Nanobody variants against the Co2+/Mg2+ efflux protein ApaG

The target was ApaG from Burkholderiales: MTSARLVCSVQTRFLPEQSDPAQSRYAYAYTVSIENRGTLAAQLIARHWQIEEGGEPTQEVHGLGVVGQQPLLGPGESHEYTSWVQIGHPQGRMKGRFLFVSVEAEPFEVEVPAFELAFANMLH

The starting nanobody, numbered sequentially rather than by an antibody scheme, was: QVQLQESGGGLVQAGGSLRLSCAASGFIFSIATMGWYRQAPGKEREFVAAITYQGKTDYADSVKGRFTISRDNAKNTVYLQMNSLKPEDTAVYYCAAKLDGARGTTEYWGQGTQVTVSS

Here is the predicted structure of the unmutated complex.
Amino acid sequence: MTSARLVCSVQTRFLPEQSDPAQSRYAYAYTVSIENRGTLAAQLIARHWQIEEGGEPTQEVHGLGVVGQQPLLGPGESHEYTSWVQIGHPQGRMKGRFLFVSVEAEPFEVEVPAFELAFANMLH
Amino acid sequence: QVQLQESGGGLVQAGGSLRLSCAASGFIFSIATMGWYRQAPGKEREFVAAITYQGKTDYADSVKGRFTISRDNAKNTVYLQMNSLKPEDTAVYYCAAKLDGARGTTEYWGQGTQVTVSS
């Protein structure tokens, strides 16, 4: 069966030098790994992040690509990138999805599992 | 605190060469797009060269073939090799960093270094 099946995982790291707790600024790097475990190639087109922190309303971010790239992933191929986020609370959480288009021109979305933004998350 | 410190500027004769360096600290250099911009007296700041964290380069047409941007991630440093310099290259050269984060792009700028090319 021909299908594109993208699997995402995320590791985070607190960034003390980009953070200023006295000013309520907490920064994290996050490394996203995307693997095509299917038999059909697909290209990442866009990202959608949901950022949750404290009691604040969920913030939404939409953008083309990831760190300036729209990788085409063939069967068994992987892409890894690192980006960063600043939140105004000591802890937060992100989740989202990627829009892909297969080489057969079929659009689909892939979920990114929710991940924590906290000192305890440095092991992911 | 973010710091971008340029060095290597100076006075050089037309046809000569200079190598600019920019030492970076206070941000994740290995995921930044690094670049050089310049501003001549009475003119707007203009793009010169950029290099992505994967090593992909881009140049202004006016410097293509004469200037080479490079980076050393182990030293958190970006370089601009300037060859075949012309008087029109006289400007203050600024190092810049661009980080694409989840909430948007953050840009950092250096203080600049003077390059003067005599005819």

All structures here were modelled, so every effect on binding is a prediction rather than a measurement.

Design 1 made Leu99Asp + Asp100His in the nanobody's CDR3. Leu99 had rested against target Trp84, and Asp100 had a backbone hydrogen bond to target Ser83. The modelled interaction became much stronger, and this design became the baseline. Asp99 stayed against Trp84 and added a hydrogen bond to it, while His100 kept the Ser83 bond and reached target Val67. Binder Ala102 and Arg103 also gained contacts, suggesting a better-seated loop, though neither mutation was tested alone.

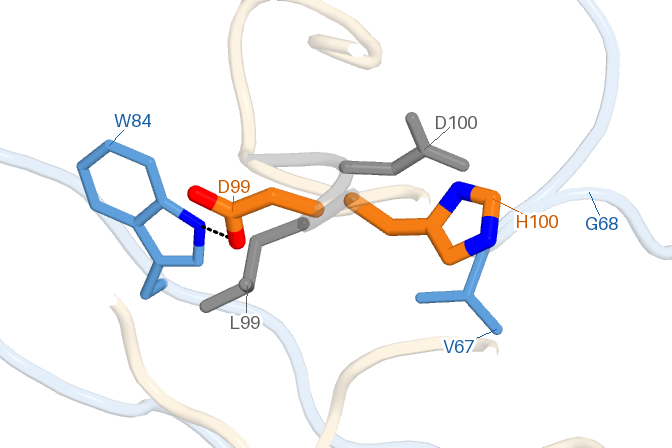
Leu99Asp + Asp100His beside target Val67, Gly68 and Trp84, with old side chains gray, new ones orange and target residues blue. In every panel, a dashed line is a polar contact in that particular model; a bond that most other predictions lack is treated as absent in the text.

Design 2 tried Ile28Asn + Gln54Tyr. In CDR1, Ile28 had touched target Leu15, Gln18 and Trp84; in CDR2, Gln54 had hydrogen-bonded to target Gln69 and the Glu80 backbone. This variant was expected to be a weaker binder than the baseline. Asn28 retained only Gln18, and Tyr54 held Gln69 but lost Glu80. Either the reduced nonpolar contact or the missing bond could have been responsible.

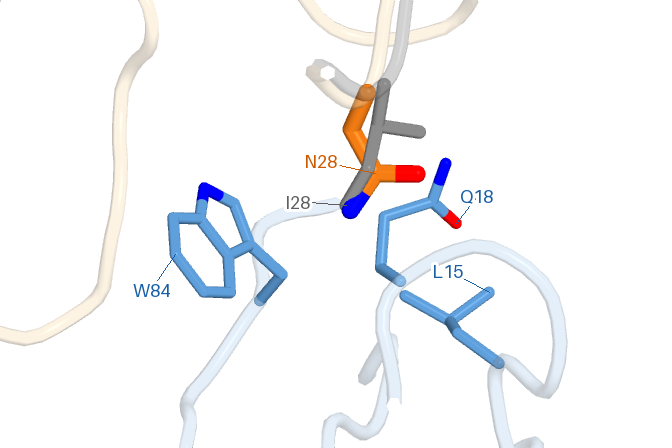
Ile28Asn with target Leu15, Gln18 and Trp84.

Design 3, Phe27Asn + Gln54Thr, replaced a ring that grazed target Gln18 and the glutamine bonded to target Gln69 and Glu80. The modelled interaction weakened. Asn27 remained peripheral, Thr54 made no lasting contact, and binder Ile28 lost its packing. Threonine was probably too short to bridge the gap, and Phe27 may have helped position CDR1.

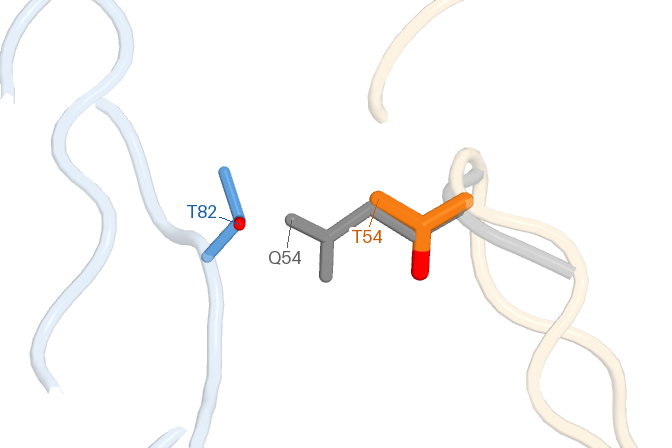
Gln54Thr near target Thr82, with the old binder laid onto the new pose.

Design 4 combined Ile28Asn + Asp99Leu, changing the isoleucine against target Leu15, Gln18 and Trp84 and the aspartate bonded to Trp84. Predicted binding was about the same, and the baseline stood. Leu99 touched Trp84 without a hydrogen bond, while Asn28 bonded to target Glu17 and, through the backbone, Gln18. Binder Ser30 also bonded to target Arg13. These CDR1 gains may have offset the losses, or Asp99 may have offered little over leucine.

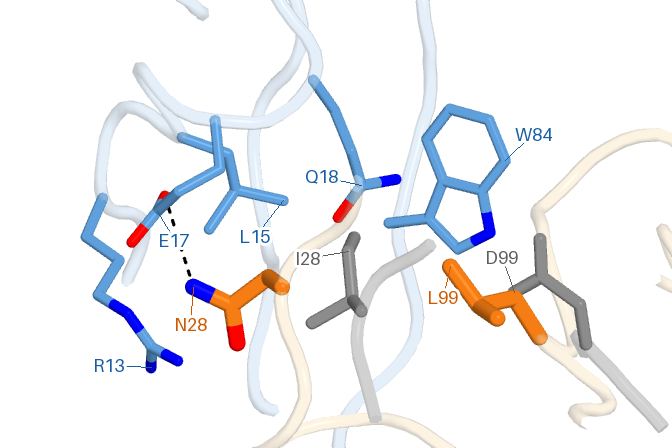
Ile28Asn + Asp99Leu with target Arg13, Leu15, Glu17, Gln18 and Trp84.

Design 5 introduced Gln54Gly + Gly104Glu. Gln54 had bonded to target Gln69 and Glu80, whereas Gly104 had only brushed target Arg47. A weaker binder was predicted. Neither new residue held a stable contact, so the glutamate gained no salt bridge with Arg47. Losing the glutamine's hydrogen bonds was a plausible cause.

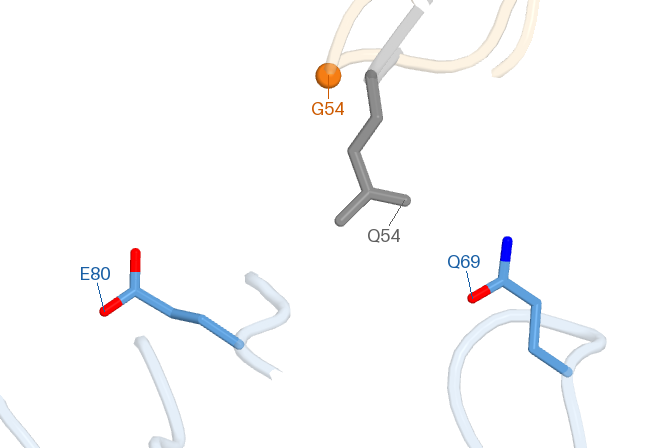
Gln54Gly with target Gln69 and Glu80.

Design 6, Gln54Arg + Asp99Trp, exchanged the same glutamine along with the aspartate bonded to target Trp84. The modelled interaction got much weaker. The nanobody could not be placed reliably, so no new contacts could be read. Both replacements were larger, but crowding remained only a guess.

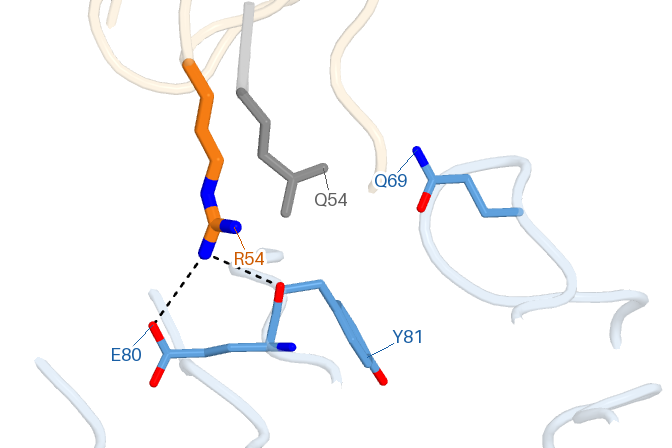
Gln54Arg with target Gln69, Glu80 and Tyr81.

Design 7 tested Tyr53Leu + His100Phe. Both original residues had touched target Val67, with Tyr53 also bonding to the target's Thr82 backbone and His100 to its Ser83. The result was expected to be a far weaker binder. Leu53 scarcely reached Thr82, although Phe100 contacted target Val67 and Gly68 and made backbone bonds to Ser83 and Trp84. The visible loss was the tyrosine's packing and hydrogen bond, making it the likelier cause without clearing Phe100.

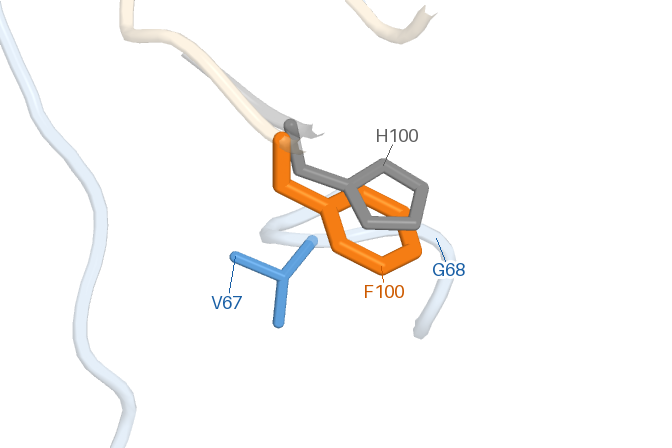
His100Phe with target Val67 and Gly68.

Design 8 made Ile31Leu + Ala102Tyr. Ile31 had lain against target Thr82, Ser83 and Trp84. Ala102 had touched target Tyr30 and Val85, with backbone bonds to Arg47, Ser83 and Trp84. The modelled interaction grew stronger, and both mutations joined the baseline. Tyr102 extended its packing to target Ile51, Gln59, Val61 and Trp84, and hydrogen-bonded to Gln59 and the Gln86 backbone. Both new residues gave up Ser83, and binder Arg103 lost its Gln86 bond but gained a backbone bond to target Arg47. Tyrosine probably filled a largely nonpolar hollow while satisfying polar groups at its rim, although Leu31 may also have contributed.

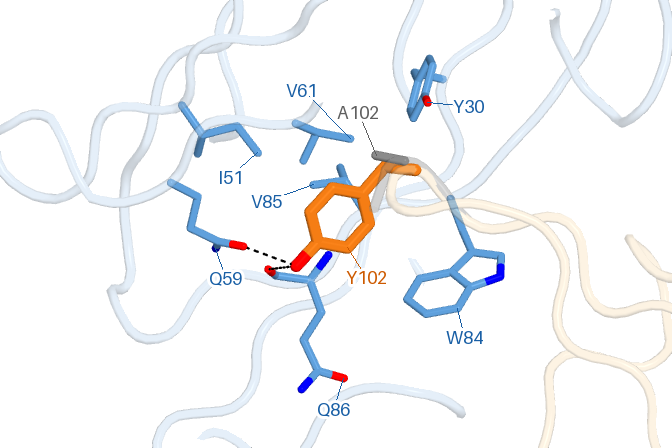
Ala102Tyr among target Tyr30, Ile51, Gln59, Val61, Trp84, Val85 and Gln86.

Design 9 tried Ile28Leu + His100Tyr. Ile28 now touched target Gln18 and Trp84, and His100 still met target Val67 and Ser83. Binding was predicted to be weaker than for the new baseline. Both replacements kept those partners and Tyr100 added target Gly68, but binder Arg103 lost its backbone bond to target Arg47. As perhaps with phenylalanine, a larger ring at position 100 may have shifted the loop unfavorably.

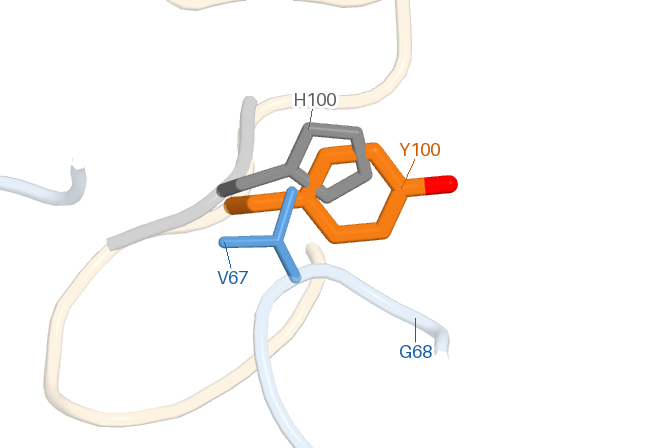
His100Tyr with target Val67 and Gly68.

Design 10, Ile28His + Leu31Met, changed two residues bordering target Trp84, with Ile28 also touching target Gln18 and Leu31 target Thr82. The modelled interaction got weaker. The old partners remained, His28 added a hydrogen bond to Trp84, and Met31 reached target Ala29, so the contacts did not explain the decline.

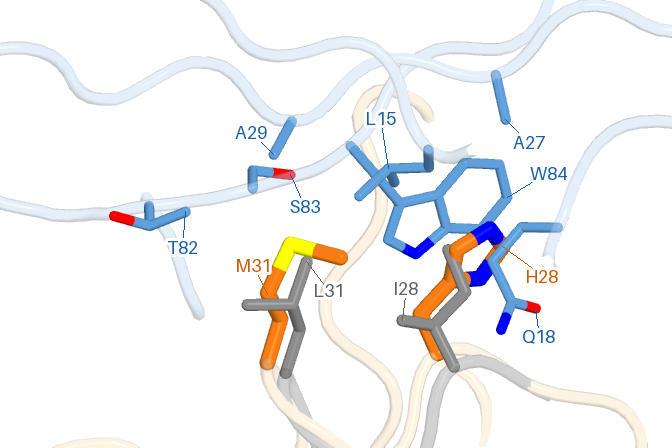
Ile28His + Leu31Met with target residues including Gln18, Ala29, Thr82 and Trp84.

Design 11 combined Tyr102Asn + Gly104Glu. Tyr102 had occupied the hollow around target Ile51 and Val61, while Gly104 had skimmed target Arg47. This was expected to be a weaker binder. Asn102 kept backbone bonds but, like alanine, leaned only on target Tyr30 and Val85, and Glu104 hardly engaged Arg47. Emptying the hollow was the likely cost, though Glu104 had also appeared in an earlier losing pair.

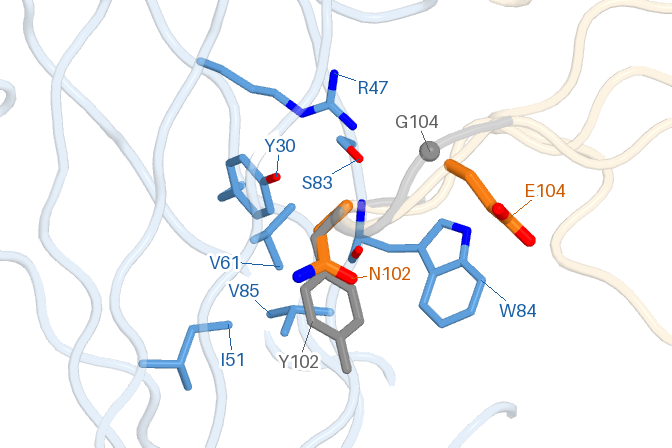
Tyr102Asn + Gly104Glu with target residues including Tyr30, Arg47, Ile51, Val61 and Val85.

Design 12 introduced Tyr102Leu + Arg103Val. Both old side chains had touched target Val61 and hydrogen-bonded to target Gln59. The pair weakened the modelled interaction. Leu102 found nonpolar partners in target Tyr30, Trp49, Ile51, Val61 and Val85, but Val103 kept only a backbone bond to target Arg47. The bonds to target Gln59 and Gln86 were gone, suggesting that nonpolar filling alone could not replace them.

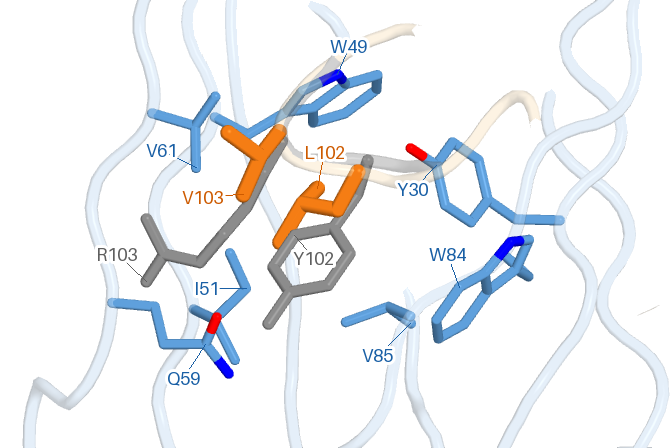
Tyr102Leu + Arg103Val with target residues including Tyr30, Trp49, Ile51, Gln59 and Val61.

Design 13 tested Asp99Trp + Thr105Ile. Asp99 had bonded to target Trp84, and Thr105 had lightly touched target Gly68. A much weaker binder was predicted. Trp99 met Trp84 without a hydrogen bond, and Ile105 had no consistent partner. Binder Leu31, Tyr53 and Arg103 also lost contacts, as might happen if a bulky residue at position 99 pushed the surfaces apart.

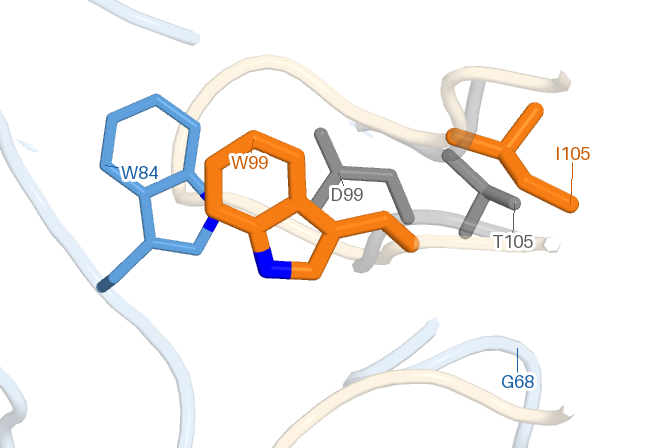
Asp99Trp + Thr105Ile with target Gly68 and Trp84.

Design 14, Gly104Trp + Thr105Asn, altered residues that had only grazed target Arg47 and Gly68, respectively. The modelled interaction became far weaker. The replacements remained just as marginal, leaving no explanation in the contacts. The loop may have needed glycine's flexibility, which would also fit both Gly104Glu designs.

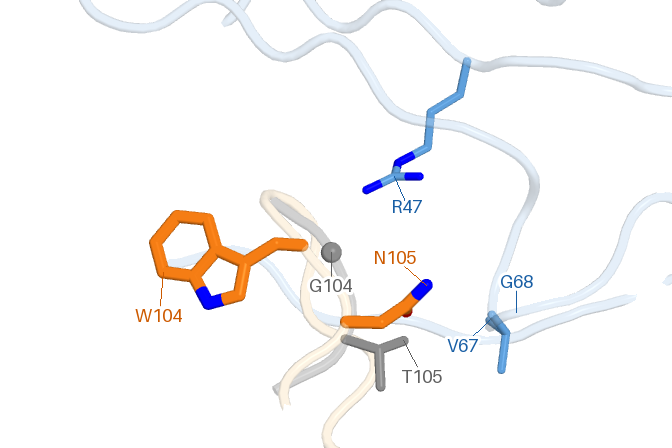
Gly104Trp + Thr105Asn with target Arg47, Val67 and Gly68.

Design 15 made Ile28Phe + Asp99Ile. Ile28 had contacted target Gln18 and Trp84, and Asp99 had bonded to that tryptophan. The variant was expected to be a much weaker binder. Phe28 lay against target Leu15 and Gln18, Ile99 hardly reached Trp84, and binder Arg103 lost its bond to target Arg47. Releasing Trp84 from both positions probably explained much of the loss.

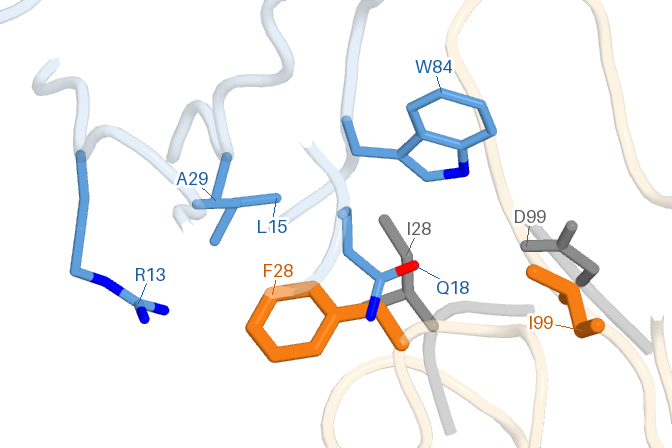
Ile28Phe + Asp99Ile with target Arg13, Leu15, Gln18, Ala29 and Trp84.

Design 8 ranked best overall, carrying Ile31Leu + Leu99Asp + Asp100His + Ala102Tyr. Its interface was modelled with confidence, and it was expected to be a much stronger binder than the start.

Its sequence was: QVQLQESGGGLVQAGGSLRLSCAASGFIFSLATMGWYRQAPGKEREFVAAITYQGKTDYADSVKGRFTISRDNAKNTVYLQMNSLKPEDTAVYYCAAKDHGYRGTTEYWGQGTQVTVSS

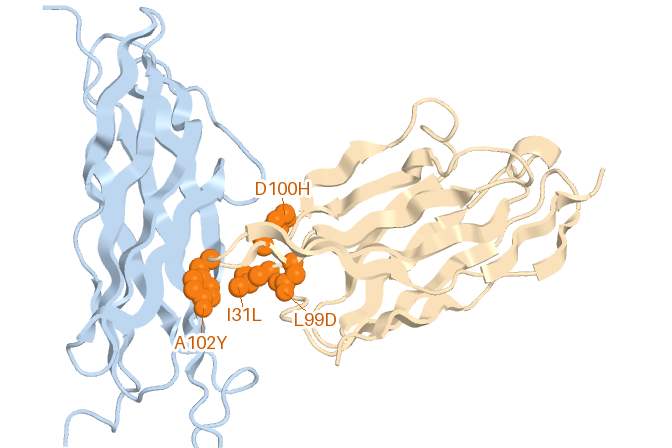
The final complex, with the target pale blue, the binder pale orange and side chains that differ from the start as orange spheres.

Overall, the predictions favored a CDR3 held by backbone hydrogen bonds to target Arg47, Ser83 and Trp84. On the binder, position 102 did best with tyrosine, which combined broad packing with a polar tip, beside Arg103 bonding to target Gln59. Position 100 favored histidine over larger rings, and position 99 a compact aspartate against target Trp84, although leucine was tolerated alongside Asn28. Aliphatic Ile28 and Leu31 completed the packing around that tryptophan, while Tyr53 supplied a ring and a hydrogen bond at target Thr82. Binder Gln54 was not among the main final contacts, but every design replacing it fared worse.

The predictions disfavored tryptophan or isoleucine at binder position 99, replacing Gly104 or Thr105, and trading the hydrogen-bonding side chains at 53, 102 and 103 for purely nonpolar ones. Because all mutations came in pairs, each single-position preference remained an inference.